# Reading a nanobody interface with a bacterial toxin

The target was a toxin from Gammaproteobacteria, or possibly one domain of it: MSEYRLSEAAEQDLRDMYEFGFREFGELQADQFYNKLFDRIELMIDSPMLGKAADEIYPGLRRFEFTPYVVFYQIKDYGIYVLRLLRQSQIVKARHFETSLESDS

The starting binder was a 125-residue nanobody: EVQLQASGGGFVQPGGSLRLSCAASGYLGGYPYMGWFRQAPGKEREFVSAIKRSSSGETYYADSVKGRFTISRDNSKNTVYLQMNSLRAEDTATYYCAPLLYPSRRGSPVGYDYWGQGTQVTVSS

Co-folded model of the target and the binder:
Amino acid sequence: MSEYRLSEAAEQDLRDMYEFGFREFGELQADQFYNKLFDRIELMIDSPMLGKAADEIYPGLRRFEFTPYVVFYQIKDYGIYVLRLLRQSQIVKARHFETSLESDS
Amino acid sequence: EVQLQASGGGFVQPGGSLRLSCAASGYLGGYPYMGWFRQAPGKEREFVSAIKRSSSGETYYADSVKGRFTISRDNSKNTVYLQMNSLRAEDTATYYCAPLLYPSRRGSPVGYDYWGQGTQVTVSS
């Protein structure tokens, strides 16, 4: 019933995060951080309201912190749709999400 | 750019064995896993198995293949293998390999970019 899906942009964000972590901290630490992130995503599937509303950035957007990143998502009938993973230091604007929206053919 | 080449398929009788290989060329950065998928005629592509690229080598299997299939890789981390034992007619499919962000548990089992040509496995008496 409950599942997560990733936008193409979120997929690229995750690849960038893993590669950065691998390069800066090595494979072991990159793997540990990555696994903890997916543990948190699975928690959010079960309790999607634990994150915070971010409607001021884009209507229907929600977020949760995973330092030094923020994960942006929407609640869907199937669970959650992850739109982006951005660093906390980034200036976040609506355009970051316009190409990540799930297509309703 | 990553290119994946699956090979080792063939025709085999029920109860038989085959070993598939997947050779990757190019940069696999950002994808912590390599995995096997299969697609039978008239069915959707389904997850078979995955192995983590890290030294831990953590493995994952679909319930339908546990105990019969074994995923492994060589020391280069650019080649993975799928040892398929005790093959059954329902294992007949085209087998694909792909890099993965995370093995399918509660998420879509796709890496977006690659399925390649795959390799055909046919199990028939």

The site spanned the target's helices and its N-terminal strand. The nanobody's CDR1 loop lay against target R15, Y18, E19 and Y34, while CDR2 met E27, D31 and N35. CDR3 ran past target E11 and F38 to reach Y4 in the strand and the helical residues I45 and D46.

Numbering is sequential along each chain and follows no antibody scheme. Every structure and outcome here came from computation, and none was measured. Each mutant carried two binder substitutions and was compared with the working design, the best one up to that point.

## The helical face around Y34 and F38

The first mutant combined Y31S in CDR1 with Y102R in CDR3. The two tyrosines had rested against target R15 and F38, respectively. With these substitutions, predicted binding went down, and the starting sequence remained the working design. The mutant could not be placed reliably on the target. Losing either aromatic ring might have been responsible.

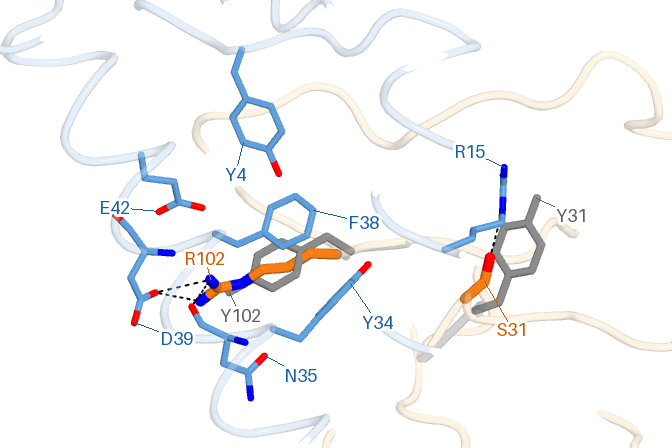
Y102R and Y31S near target R15, F38, D39 and E42, with old side chains in gray, new ones in orange and target residues in blue. Throughout, dashed lines are the polar contacts of just the one model drawn; the text goes by what most predictions agree on, which may be fewer bonds.

Next came P32R and G107R. Binder P32 had nestled against target Y18 and Y34, while G107 only grazed Y4. The pair was predicted to be strongly unfavorable and was dropped. No dependable binding geometry emerged. A long, charged arginine may have fitted poorly in place of either a compact proline among aromatic rings or a glycine beside the strand.

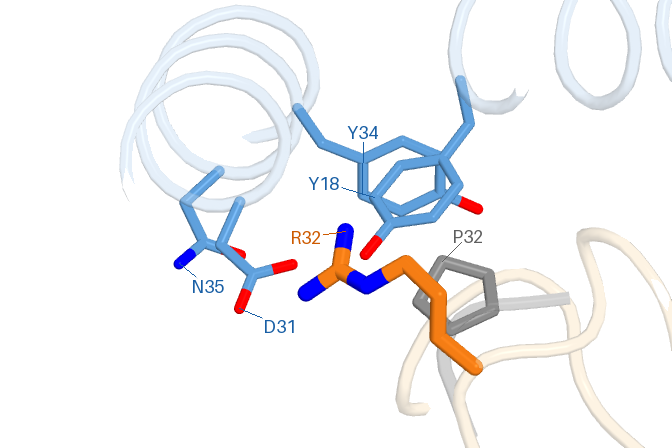
P32R beside target Y18, D31, Y34 and N35.

G57D, at a CDR2 position with no consistent target contact, was then paired with Y102R, again replacing the ring against target F38. This mutant was expected to surpass the working design, and both substitutions were kept. D57 made no lasting contact either. R102 still lay against F38, but also hydrogen-bonded to target N35 and formed salt bridges with D39 and E42. Elsewhere, CDR1 gained hydrogen bonds to target E11 and R15, while CDR2 lost contacts with D31.

Arginine plausibly suited this spot because its hydrocarbon stem could cover a ring while its positive tip reached nearby acids. The result also cast suspicion on Y31S in the first mutant, although a contribution from G57D could not be excluded.

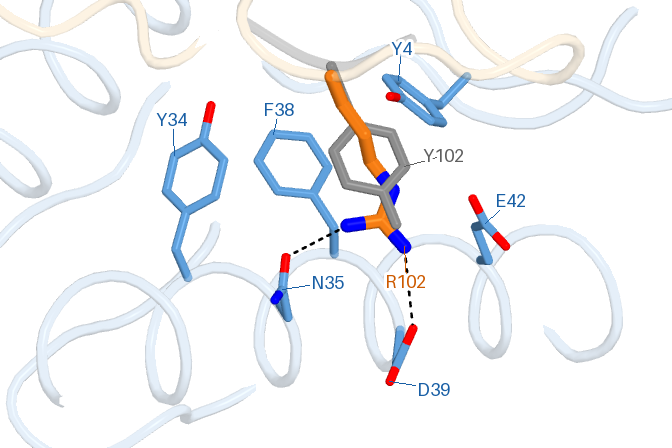
Y102R beside target N35, F38, D39 and E42.

## The rim around E19 and E27

G29A and S54M changed one residue each in CDR1 and CDR2. The backbone of G29 had hydrogen-bonded to target R15, and S54 to target E27. Modelled binding fell, so neither was retained. A29 preserved the backbone bond and touched target E19, whereas M54 lay against target F22 without the bond to E27. The new nonpolar contacts may not have repaid the loss of a polar partner for that acid.

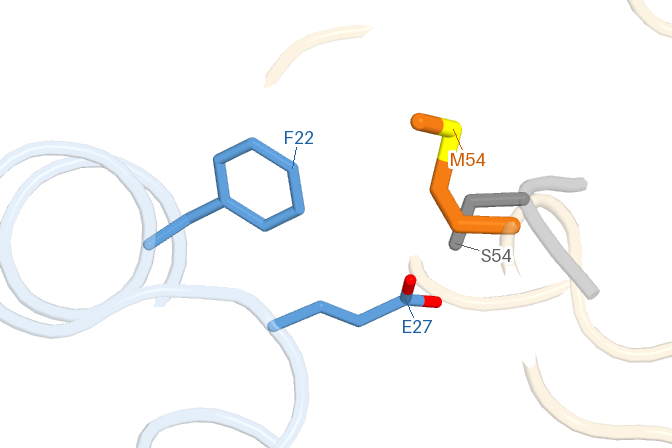
S54M near target F22 and E27.

Another mutant joined G29N to V110G in CDR3. G29 had offered only its backbone bond to target R15, and V110 had brushed target E11. The combination was predicted to favor binding and became the working design. N29 kept the backbone bond and both leaned on and hydrogen-bonded to target E19, which binder Y27 no longer pressed against. G110 stayed marginal. Binder Y114 gained a hydrogen bond to target R15, and binder D113 came close to the like-charged target E8. Asparagine's amide can donate a hydrogen bond to a carboxylate, which alanine cannot, though the glycine may also have helped by relaxing CDR3.

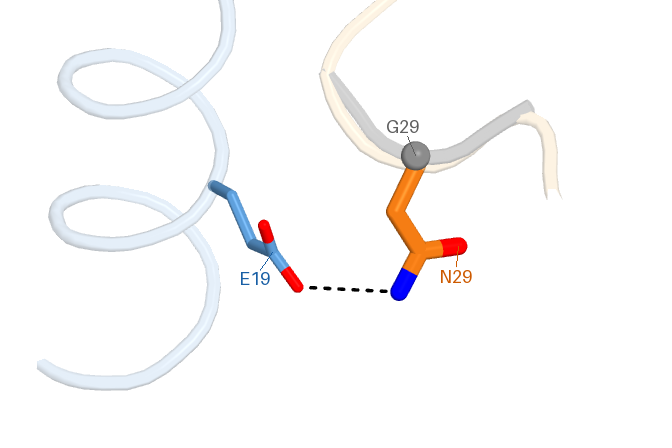
G29N beside target E19.

Y27S and G30Y followed, both in CDR1. Each old residue had skimmed target R15 and E19, and G30 also Y18. The mutant was expected to fall far short of the working design and was discarded. It had no trustworthy placement, and such faint original contacts explained little. These residues may have mattered for the loop's shape.

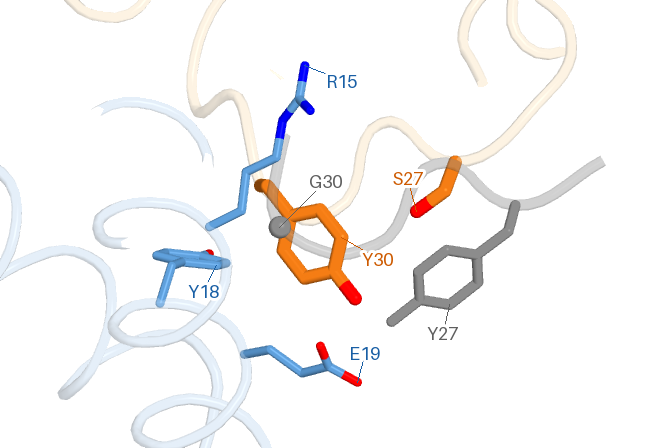
G30Y and Y27S near target R15, Y18 and E19.

## CDR3 along the N-terminal strand

S108D and D113S removed an aspartate from one CDR3 position and added one at another. S108 had made a backbone-to-backbone hydrogen bond with target Y4, and D113 had sat near target E8. Predicted binding rose, and both substitutions were carried forward. D108 retained the backbone bond, settled against target Y4, R5 and L6, and hydrogen-bonded to the L6 backbone. S113 had no persistent contact, and binder R106 lost its contact with target E42. A short carboxylate is well suited to accepting a bond from a backbone amide, but relief of the repulsion at E8 could equally have contributed.

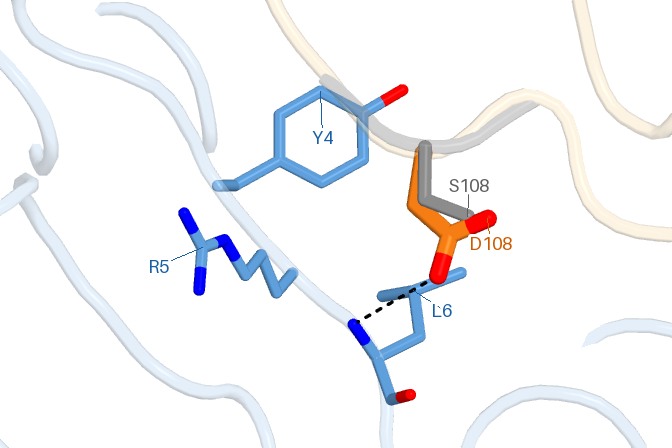
S108D beside target Y4, R5 and L6.

G30L was tried with D108I. G30 had lightly touched target R15, Y18 and E19, while D108 had gripped the strand from Y4 to L6. The pair was modelled as highly unfavorable and was rejected. No reliable complex was obtained. Isoleucine's side chain could not have supplied a hydrogen bond, and leucine, like tyrosine before it, may have been too bulky for position 30.

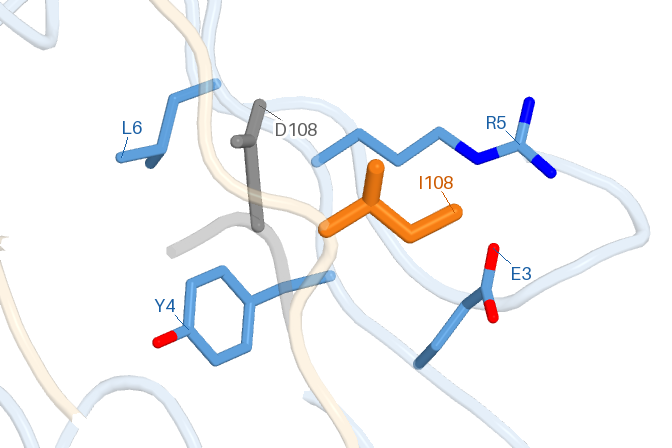
D108I near target E3, Y4, R5 and L6.

G107K and G110N replaced two CDR3 glycines that had only grazed target Y4 and E11, respectively. The mutant was expected to bind far less well than the working design, which stayed in place. K107 found no stable partner, and N110 only brushed target L6 and E11. Meanwhile, binder R106 lost its backbone bond to target Y4, its contact with I45 and its salt bridge to D46. Glycine permits backbone angles that other residues resist, so these substitutions may have bent the loop away from its anchor.

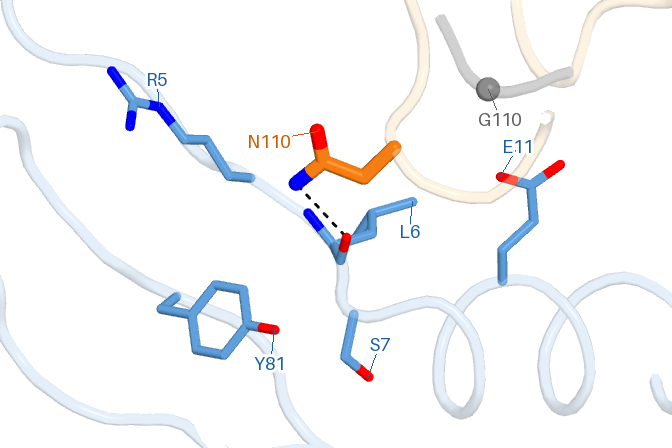
G110N near target L6, S7 and E11, with the old binder laid onto the new pose.

N29G and D108G removed the side chains that had bonded to target E19 and the L6 backbone. Computed binding went down, and both side chains were kept in the working design. The glycines preserved only the backbone bonds to target R15 and Y4. Binder Y27 returned to target E19, but the bonds from G111 to target E11 and from Y114 to R15 disappeared. Backbone contacts alone seemed insufficient at one or both positions.

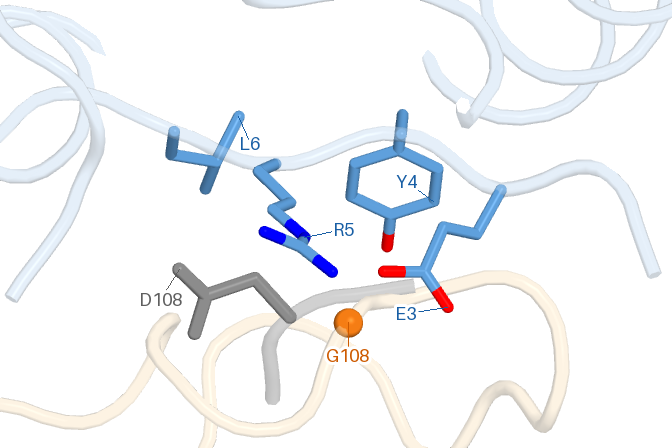
D108G near target E3, Y4, R5 and L6.

## The patch around E11 and R15, and the neighboring strand

L101Y was combined with G110N. Binder L101 had rested on target E11 and L14, with a backbone bond to Y34, and G110 had been just within reach of E11. The pair was predicted to be very unfavorable and was not adopted. Y101 touched target L6, E11, L14, Y34 and F38 and hydrogen-bonded to E11 and R15, while N110 had no regular contact. The bond from position 101 to target Y34 was gone, and CDR1 shifted its contacts, with N29 losing its bond to target R15. The larger ring may have displaced its neighbors, although G110N had now appeared in two poor mutants. A well-connected new side chain did not guarantee a better predicted interface.

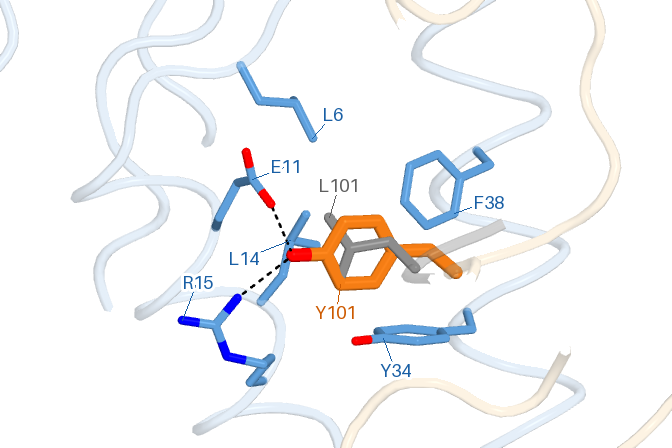
L101Y among target L6, E11, L14, R15, Y34 and F38.

Y31M came with D108P. Binder Y31 had lain against target E11 and R15 and hydrogen-bonded to E11, while D108 had held the strand. This mutant was expected to trail the working design by a wide margin and was set aside. Its position on the target was unresolved. Methionine lacked both ring and hydroxyl, and proline, with no amide hydrogen and a constrained backbone, probably suited strand pairing poorly.

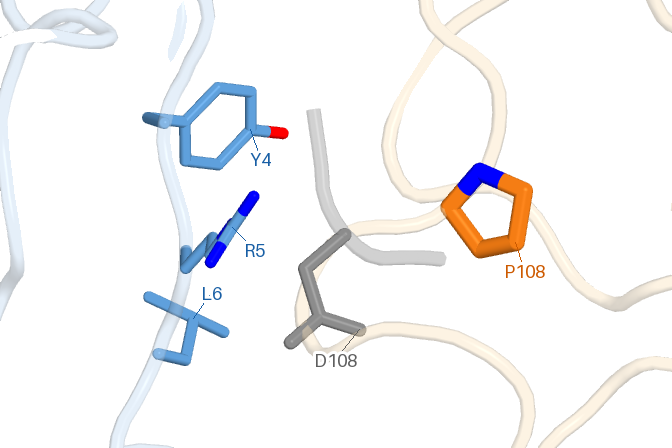
D108P near target Y4, R5 and L6.

Y31F and D108E altered the same contacts, with target E11 and R15 and with the strand, by removing a hydroxyl and adding a methylene. Predicted binding declined, leaving the working design unchanged. F31 still lay against E11 and R15 but made no hydrogen bond. E108 only skimmed target Y4, and a new salt bridge from binder R105 to target E42 did not make up the difference. Glutamate kept the charge but was probably too long to reproduce aspartate's fit.

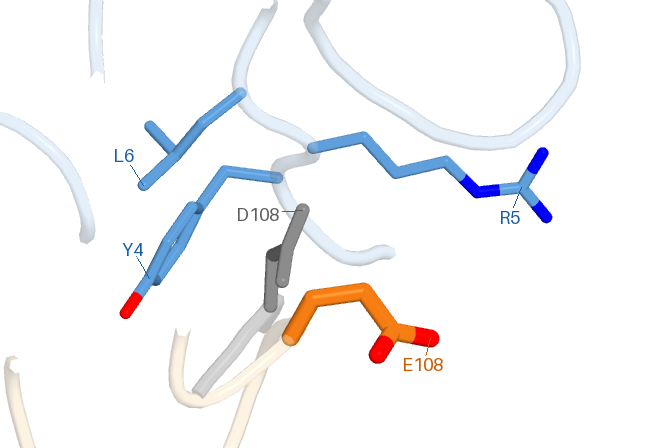
D108E beside target Y4, R5 and L6.

L28P and Y114Q replaced a residue that had brushed target R15 and one that had hydrogen-bonded to it. They were computed to be strongly unfavorable together and were dropped. Neither new residue held a contact with the target. The lost bond may have mattered, as might proline's restriction of CDR1.

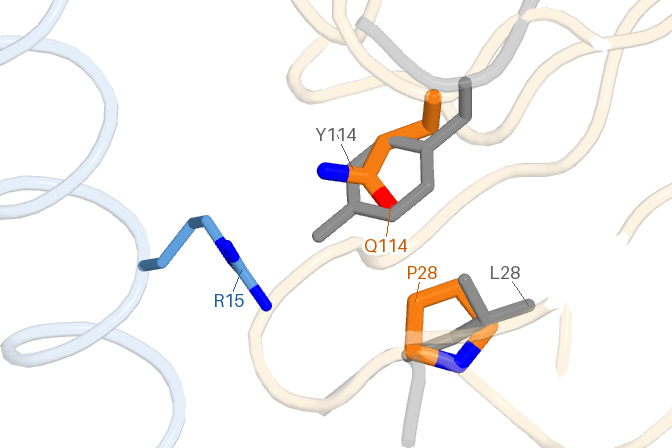
Y114Q and L28P near target R15.

D108E was then paired with Y31L, again changing the strand contact and the tyrosine against target E11 and R15. The mutant was expected to fall well below the working design and was not kept. It could not be positioned with confidence. Because it differed from the Y31F mutant only at position 31, leucine appeared worse than phenylalanine there. A flat ring probably offered a better surface to R15.

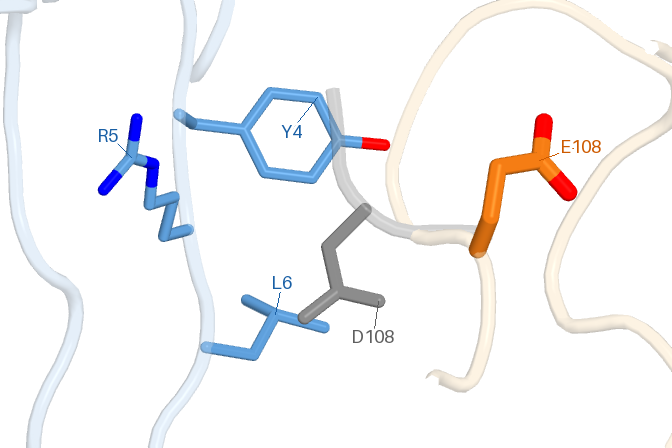
D108E near target Y4, R5 and L6, with the mutant laid onto the earlier design's pose.

Y31W enlarged the ring against target E11 and R15, while G107S added a side chain to the glycine grazing Y4. Modelled binding dropped sharply, and both were rejected. W31 touched E11 and R15 without the hydrogen bond, and S107 remained peripheral. Binder N29 lost its bond to target R15, R102 its bond to N35, and D108 its packing against Y4. Tryptophan may have been too large, but every mutant replacing G107 had also fared very poorly.

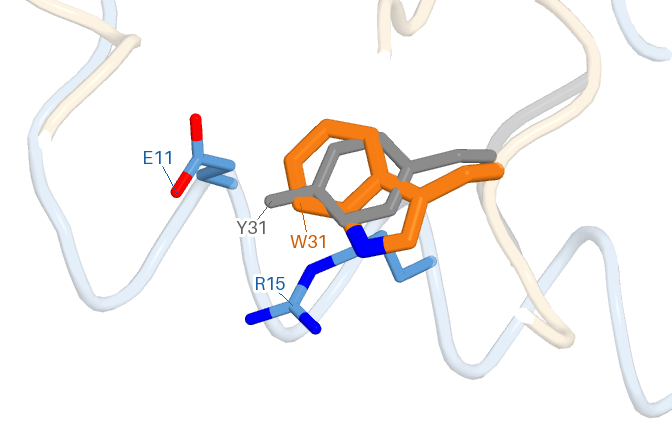
Y31W beside target E11 and R15.

## The flanks at E19 and D46

N29G and G110V restored two starting residues. N29 had bonded to target R15 and E19, and G110 had lightly touched E11. The reversal was predicted to be unfavorable and was not retained. G29 kept only its backbone bond to R15, and V110 stayed marginal. Binder Y27 and Y112 gained contacts with target E19 and E8, but R102 lost its bond to target N35, and D108 eased away from Y4 and R5. This supported the earlier pair of substitutions without separating their effects.

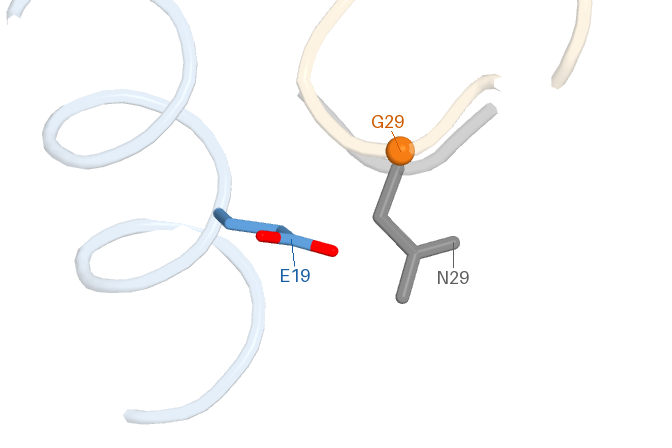
N29G beside target E19.

R106I was combined with G111N. Binder R106 had paired with the target Y4 backbone, lain against I45 and formed a salt bridge with D46, while the G111 backbone had bonded to target E11. The mutant was expected to fall short of the working design and was discarded. Neither replacement maintained a contact, and binder D108 lost its backbone bond to target Y4 and its packing against Y4 and R5. Isoleucine had neither arginine's reach nor its charge, and the loop's contacts seemed to depend on one another.

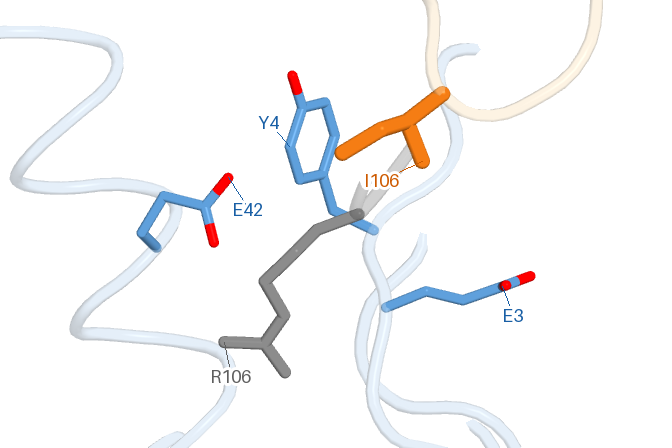
R106I near target E3, Y4 and E42, with the old binder laid onto the new pose.

## The whole interface

The best design overall carried G29N, G57D, Y102R, S108D, V110G and D113S: EVQLQASGGGFVQPGGSLRLSCAASGYLNGYPYMGWFRQAPGKEREFVSAIKRSSSDETYYADSVKGRFTISRDNSKNTVYLQMNSLRAEDTATYYCAPLLRPSRRGDPGGYSYWGQGTQVTVSS

It was predicted to bind far better than the starting nanobody, with moderate confidence in the modelled interface.

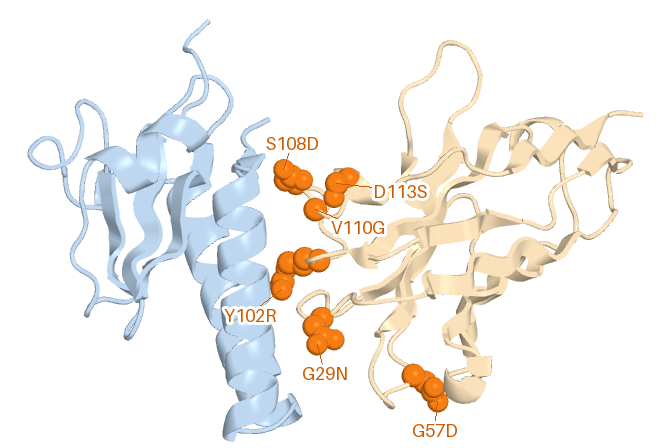
The final complex, with the target in pale blue, the binder in pale orange and side chains that differ from the start as orange spheres.

## What the target wants from a binder

The predictions favored positive or hydrogen-bonding side chains opposite the target's acids. In the final model, binder N29 met target E19, K52 formed salt bridges with E27 and D31, S54 bonded to E27, and R106 reached across I45 to D46. R102 covered target F38 and bonded to N35, although its earlier salt bridges did not persist. Along the strand, the preferred arrangement paired the backbones of binder 106 and 108 with target Y4, with a short aspartate at 108 reaching the L6 backbone.

At the center, the models favored binder Y31 against target E11 and R15, Y114 bonded to R15, compact P32 against Y18 and Y34, and moderately sized L101 against E11 and L14. They argued against nonaromatic residues at 31, a longer or nonpolar side chain at 108, and perhaps an acid facing target E8. They also discouraged replacing the glycines at binder 30, 107, 110 and 111, which touched little but may have shaped the loops. Since substitutions always came in pairs, most of these single-position preferences remain inferences.